The binder covers a mostly helical surface of a C-type lectin domain-containing protein from the krill Meganyctiphanes norvegica. Hydrophobic side chains line this surface, with charged residues and loops around them. The binder has 78 residues and makes contact through two helices.

Target sequence: MWLLHITLLVSIGLANCECPGENVFEEIAGTCYYFSSDRDETADWQGARTICQDMGSLLGMKVDLSELGAEASCMSDGLLMERIAEKGKLYTWLGGTDSSNEGTWHWASSGRSLSIMDSRWLLGDPNGDQKENCLNAVVIGSYHRSYLNDFTCGSVDYFVCQIL

Starting binder: NDDDIDFSEYSSIDELLPALLDFFKKIQKARQKAAAAIAADPGSAEAKAALAEYQRLSRNKNRELERYRNGEYPQLLQ

A model of the two together, with the target as the first chain:
Amino acid sequence: MWLLHITLLVSIGLANCECPGENVFEEIAGTCYYFSSDRDETADWQGARTICQDMGSLLGMKVDLSELGAEASCMSDGLLMERIAEKGKLYTWLGGTDSSNEGTWHWASSGRSLSIMDSRWLLGDPNGDQKENCLNAVVIGSYHRSYLNDFTCGSVDYFVCQIL
Amino acid sequence: NDDDIDFSEYSSIDELLPALLDFFKKIQKARQKAAAAIAADPGSAEAKAALAEYQRLSRNKNRELERYRNGEYPQLLQ
């Protein structure tokens, strides 16, 4: 059914997929993202997650804080992490957490594991601190790159939502 | 109440979505004000009022989303 719907859209419409909410969601490699930095919007991790889910409720779609695929298999994840860095904000919430089981990270929407050996972690992270149970992307200076970082869930950051 | 969001005032999802995103900013500011007041003095009248305002804005948003899901804003379904 998924392939039929995709084929129908391509056969009747524009050369590229349009994301909903004209100028709200941005497409990166076939996936639609909302960057709260574009509207100077910040929240704590749970607040950010609720905002993503509320947008989904309005649009009739599943929307949550962004998650990454398996490291070796997803070109769009590298483009997302680069785009986050291009927005120029030091910290940006993503959908990862270890709140339910300290030291064991997973993506909150899908439940998929996020290995502590994932090469996208900032060197030395996650550091195992029980007070840093939420995942953000941190931008490293002039590298134009962002990395995974464990952070205090009550902190106020920008965030990125994904249509799932 | 002029501080509330009212989905009936919008003609399309394209018009409503930016307005809802702006309303989220109001909710998050109220949440942060409540958190700060509670941290300063959790039993104070200020802390109670700040929490109540955050909850009021959150309930307004939730009710409008529920009414929309129930089909109460047909102009938005196009």

All structures and binding effects here are computed predictions, not experimental findings. Each trial edits the parent, the best binder so far.

## Trial 1

Problem: In the binder's first helix, Leu21 touches target Val24, Tyr34, Arg39 and Met55, while Lys25 hydrogen-bonds to the Arg39 backbone and touches Glu41. What do L21V and K25E do together?

Solution: The pair is expected to hurt badly and is dropped. Val21 loses target Val24, and Glu25 only grazes the target, without the hydrogen bond. A shorter side chain and an acid near target Asp40 and Glu41 could both contribute.

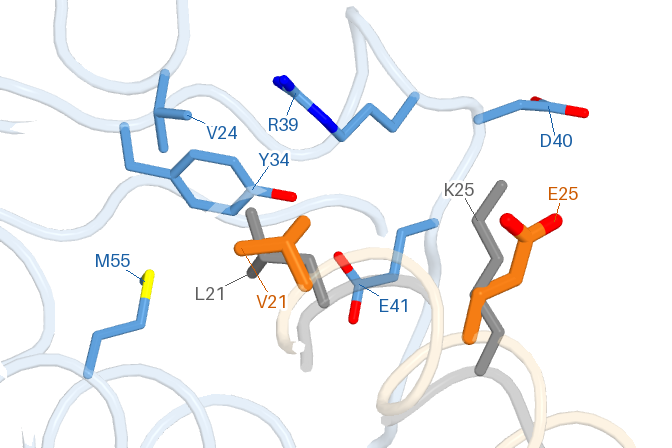
L21V and K25E near target Tyr34, Arg39, Glu41 and Met55, with old side chains gray, new ones orange and target residues blue. In every panel, a dashed line is a polar contact in that particular model; the description keeps to bonds found in a majority of the models.

## Trial 2

Problem: Binder Leu21 sits against target Val24, Tyr34, Arg39 and Met55. How does L21F fare?

Solution: It is expected to hurt greatly, so leucine stays. The variant cannot be placed reliably on the target, perhaps because a rigid ring does not fit this space.

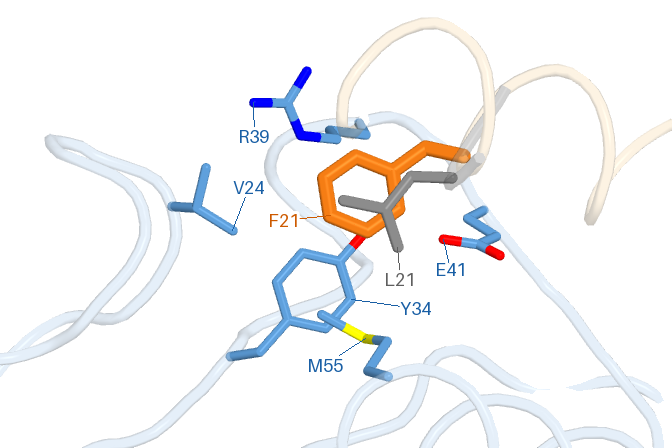
L21F beside target Val24, Tyr34, Arg39 and Met55.

## Trial 3

Problem: Tyr68, in the binder's second helix, rests on target Leu58 and hydrogen-bonds to its backbone. What follows from Y68H?

Solution: This edit is expected to help and is carried forward. His68 keeps both interactions, and binder Leu20 now reaches Leu58 too. The smaller ring may let the helices settle around that leucine.

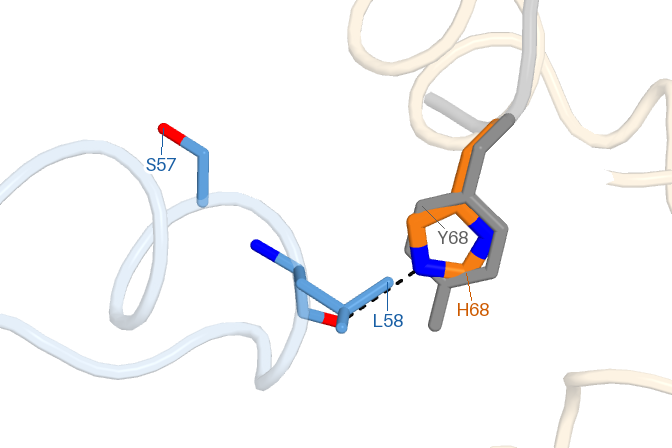
Y68H beside target Ser57 and Leu58.

## Trial 4

Problem: Arg31, in the binder's first helix, forms a salt bridge with target Asp44. What does R31K change?

Solution: Little difference is expected, and the parent stands. Lys31 forms the same bridge, so either positive side chain seems to serve.

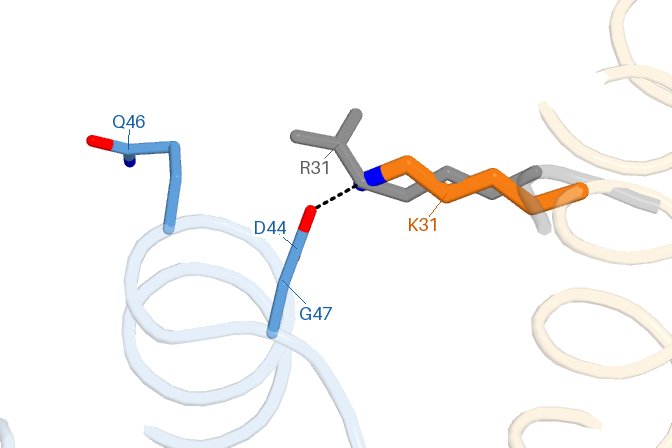
R31K near target Asp44, Gln46 and Gly47.

## Trial 5

Problem: Leu65, in the binder's second helix, lies against target Asp54, Ser57 and Leu58. What is the effect of L65A?

Solution: The edit is expected to hurt severely and is discarded. Ala65 has no lasting target contact, and binder Ile13 loses Leu58. A methyl group is probably too short to cover this part of the target helix.

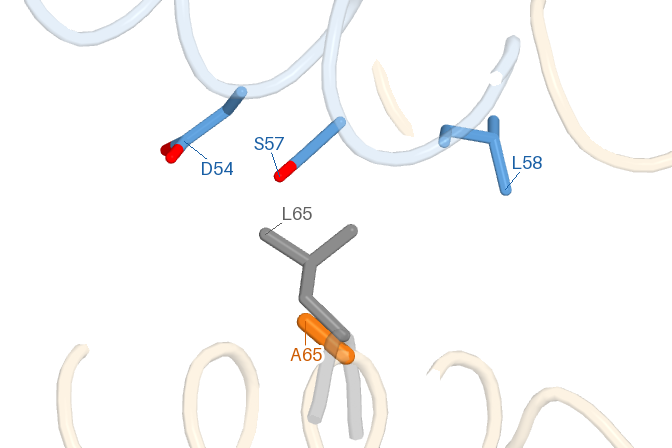
L65A facing target Asp54, Ser57 and Leu58.

## Trial 6

Problem: Leu20, in the binder's first helix, touches target Leu58. What happens with L20K?

Solution: Leu20 stays, as lysine is expected to hurt a great deal. No dependable binding arrangement emerges. Burying a charge in a hydrophobic contact is a likely cause.

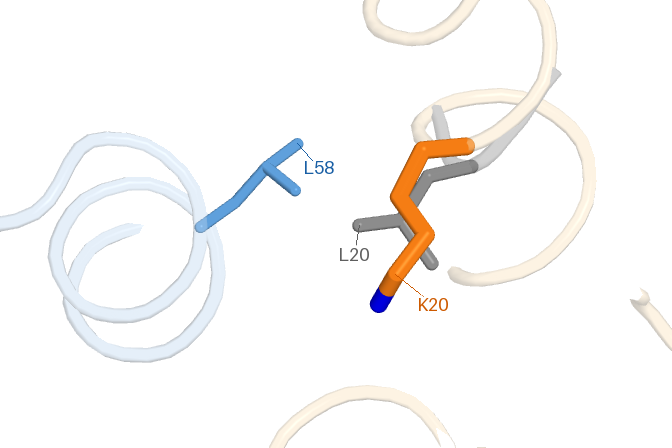
L20K beside target Leu58.

## Trial 7

Problem: In the current parent, binder Leu21 contacts target Tyr34, Arg39 and Met55. How does L21T compare?

Solution: Threonine is expected to hurt heavily and is not kept. Thr21 retains Tyr34 and Arg39 but misses Met55. Binder Leu17 also loses target Leu58, despite new contacts nearby. A short, polar, beta-branched residue probably suits neither this site nor the helix.

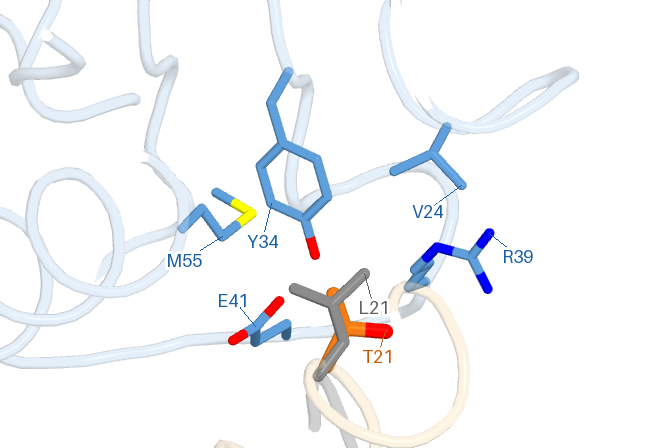
L21T among target Tyr34, Arg39 and Met55.

## Trial 8

Problem: Binder Leu20 makes a hydrophobic contact with target Leu58. What does L20E do?

Solution: It is expected to hurt sharply, and the parent is retained. As with lysine, the binder's placement becomes uncertain. Both charges fare poorly, suggesting that this position needs a nonpolar side chain.

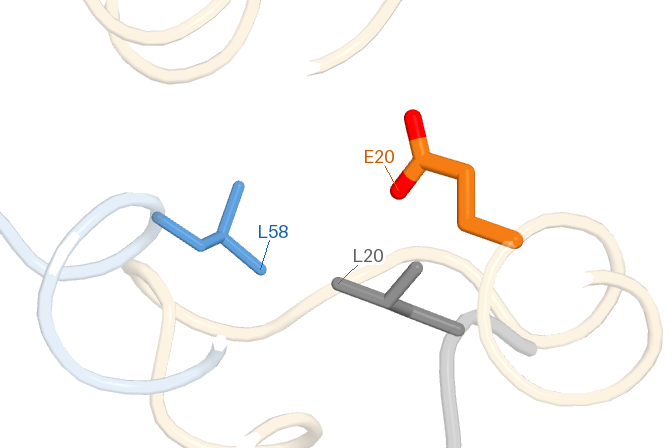
L20E beside target Leu58, with the variant overlaid on the parent's pose.

## Trial 9

Problem: Phe24, in the binder's first helix, lies on target Ile51 and Asp54. What comes of F24L?

Solution: Leucine is expected to help here and joins the parent. Leu24 keeps both partners, while binder Leu17 gains target Phe25. Less bulk may let the helix seat more comfortably.

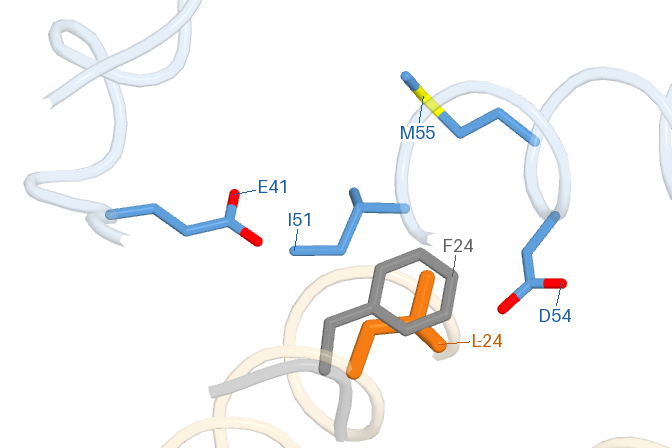
F24L near target Ile51, Asp54 and Met55.

## Trial 10

Problem: Binder Leu21 still meets target Tyr34, Arg39 and Met55. What is the result of L21A?

Solution: Alanine is expected to hurt and is set aside. Ala21 loses Met55, and new contacts elsewhere, including a hydrogen bond from binder Gln32 to the target's Thr42 backbone, apparently do not compensate. The penalty is milder than threonine's, possibly because alanine favors helices, though the parents differ.

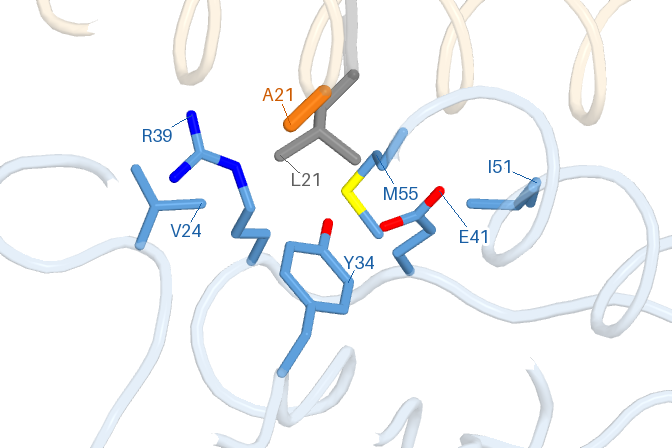
L21A among target Tyr34, Arg39 and Met55.

## Trial 11

Problem: In the binder's first helix, Leu16 touches target Leu58, and Leu21 touches Tyr34, Arg39 and Met55. How do L16T and L21Y fare together?

Solution: They are expected to hurt greatly, and neither is kept. Thr16 still touches Leu58. Tyr21 hydrogen-bonds to target Tyr34 and reaches Glu41 and Ile51, but leaves Met55. Binder Pro18, Asp22 and Lys25 all lose their polar links to target Arg39. The ring may displace that network, although the two edits cannot be judged separately.

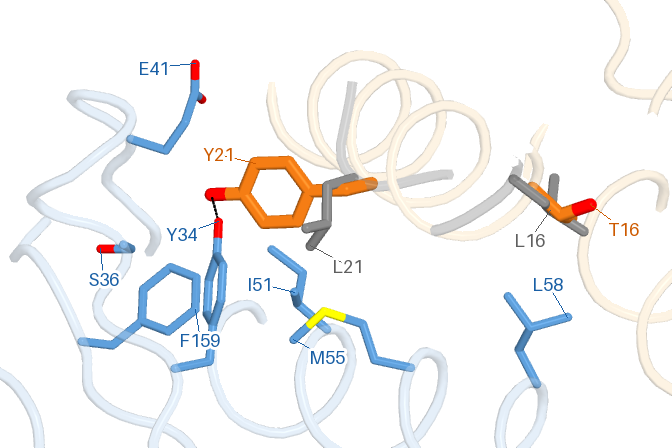
L21Y and L16T near target Tyr34, Glu41, Ile51, Met55 and Leu58.

## Trial 12

Problem: Binder Arg31 pairs with target Asp44. What does R31K do now that the parent carries Leu24?

Solution: Again it is expected to be about neutral, and arginine remains. Lysine preserves the salt bridge, which seems indifferent to the choice of base.

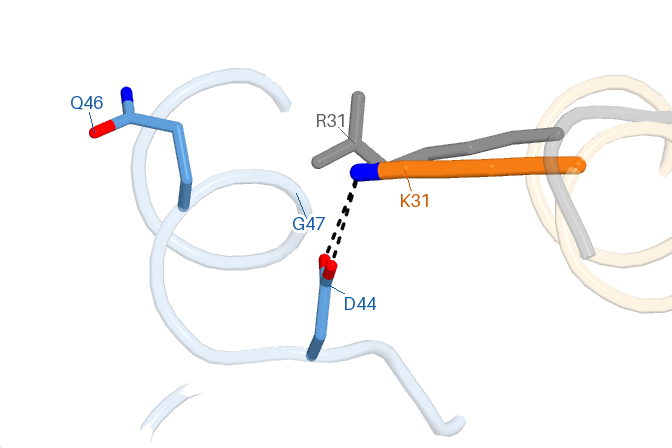
R31K beside target Asp44, Gln46 and Gly47.

## Trial 13

Problem: Binder His68 touches target Leu58 and hydrogen-bonds to its backbone. What happens with H68Y?

Solution: Restoring tyrosine is expected to hurt, so histidine stays. Tyr68 makes the same contacts, but binder Leu17 loses target Phe25 and binder Leu65 loses target Ser57. As in trial 3, ring size seems to affect how the surrounding residues fit.

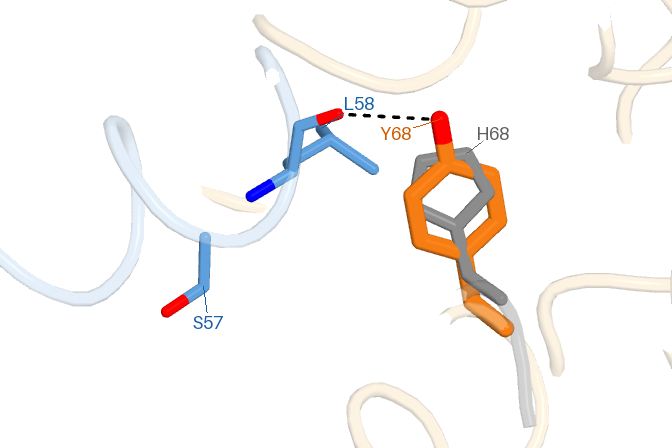
H68Y beside target Ser57 and Leu58.

## Trial 14

Problem: Binder Leu20 touches target Leu58, and binder Leu65 touches Asp54, Ser57 and Leu58. What do L20F and L65F do together?

Solution: The combination is expected to hurt badly and is dropped. Both rings keep the old partners, and Phe20 adds target Asp54, but binder Leu17 and His68 lose Leu58, including the histidine's hydrogen bond. Crowding is plausible, though either ring or both could be responsible.

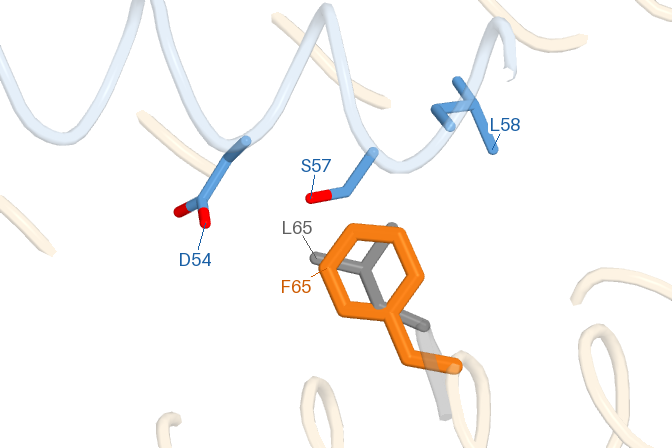
L65F facing target Asp54, Ser57 and Leu58.

## Trial 15

Problem: Asp14, early in the binder's first helix, lies near target Glu22, another acid. What is the effect of D14K?

Solution: No real change is expected, and the edit is not adopted. The like-charge pairing disappears, but Lys14 finds no stable partner. Any repulsion at this edge is probably weak.

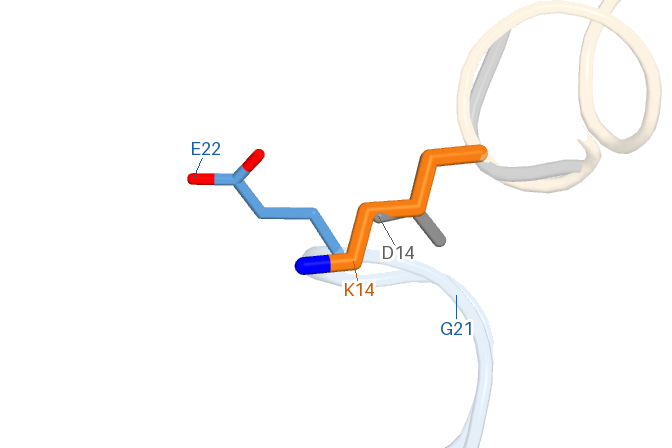
D14K near target Gly21 and Glu22.

## Trial 16

Problem: The backbone of Pro18, in the binder's first helix, hydrogen-bonds to target Arg39. How does P18D compare?

Solution: Predicted binding stays about level, so proline remains. Asp18 keeps the hydrogen bond and adds a salt bridge to Arg39, while binder Leu17 loses target Phe25. These changes may cancel, or the bridge may add little when binder Asp22 already pairs with that arginine.

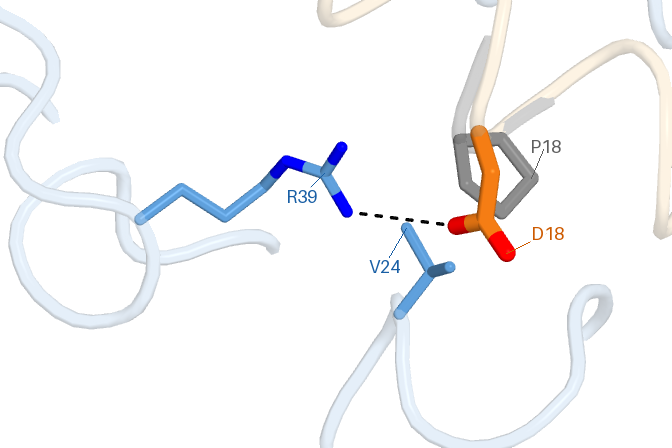
P18D near target Val24 and Arg39.

## Trial 17

Problem: Binder Ser8 and Leu77 lie in loops, neither in regular contact with the target. What follows from S8E and L77Y?

Solution: Together they are expected to help, and both are kept. Glu8 has no consistent target partner, and Tyr77 only brushes target Leu58. These contacts do not explain the gain, and neither edit can be credited alone.

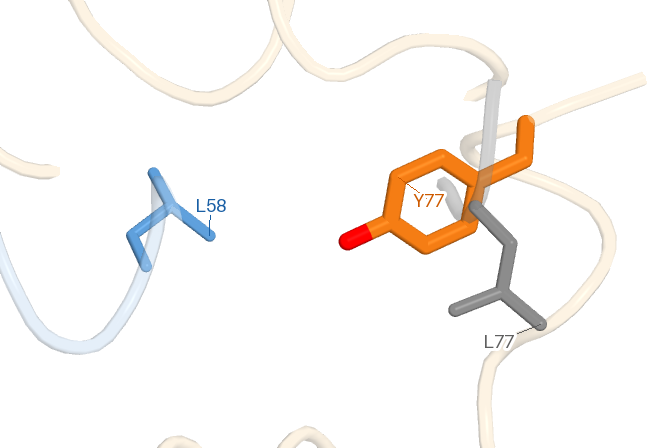
L77Y near target Leu58.

## What this target wants

The best design carries S8E, F24L, Y68H and L77Y and is predicted to bind far better than the start, with a confidently modelled interface.

Final binder: NDDDIDFEEYSSIDELLPALLDFLKKIQKARQKAAAAIAADPGSAEAKAALAEYQRLSRNKNRELERHRNGEYPQLYQ

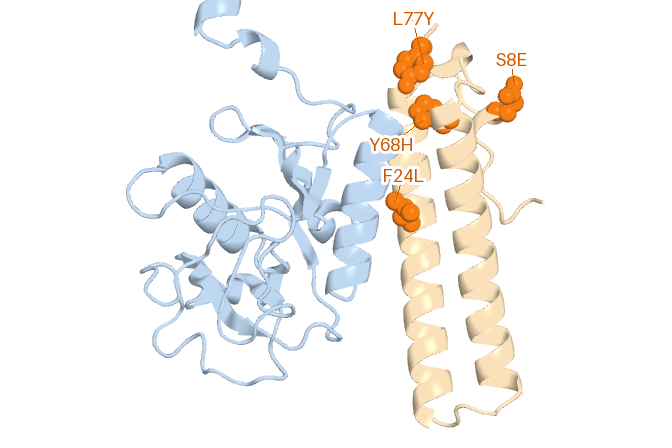
The final complex, with the target pale blue, the binder pale orange and side chains that differ from the start as orange spheres.

The predictions favor a close hydrophobic fit around target Leu58, which binder Ile13, Leu16, Leu17, Leu20, Leu65 and His68 surround. They prefer leucine at binder position 21, against target Tyr34, Arg39 and Met55, to every replacement tried. They also prefer leucine to phenylalanine at position 24, over target Ile51 and Asp54, and histidine to tyrosine at position 68, where it hydrogen-bonds to the target backbone.

Polar links border this core. Binder Pro18, Asp22 and Lys25 engage target Arg39, and binder Lys61 pairs with target Asp54, though Asp22 and Lys61 are untested. Either arginine or lysine serves at binder position 31, opposite target Asp44, and the charge edits at positions 14 and 18 bring no predicted gain. Glu8 and Tyr77 are favored as a pair, for unclear reasons.

The predictions argue against charge at binder position 20, shorter or aromatic side chains at 21, alanine at 65, and phenylalanines at 20 and 65 together.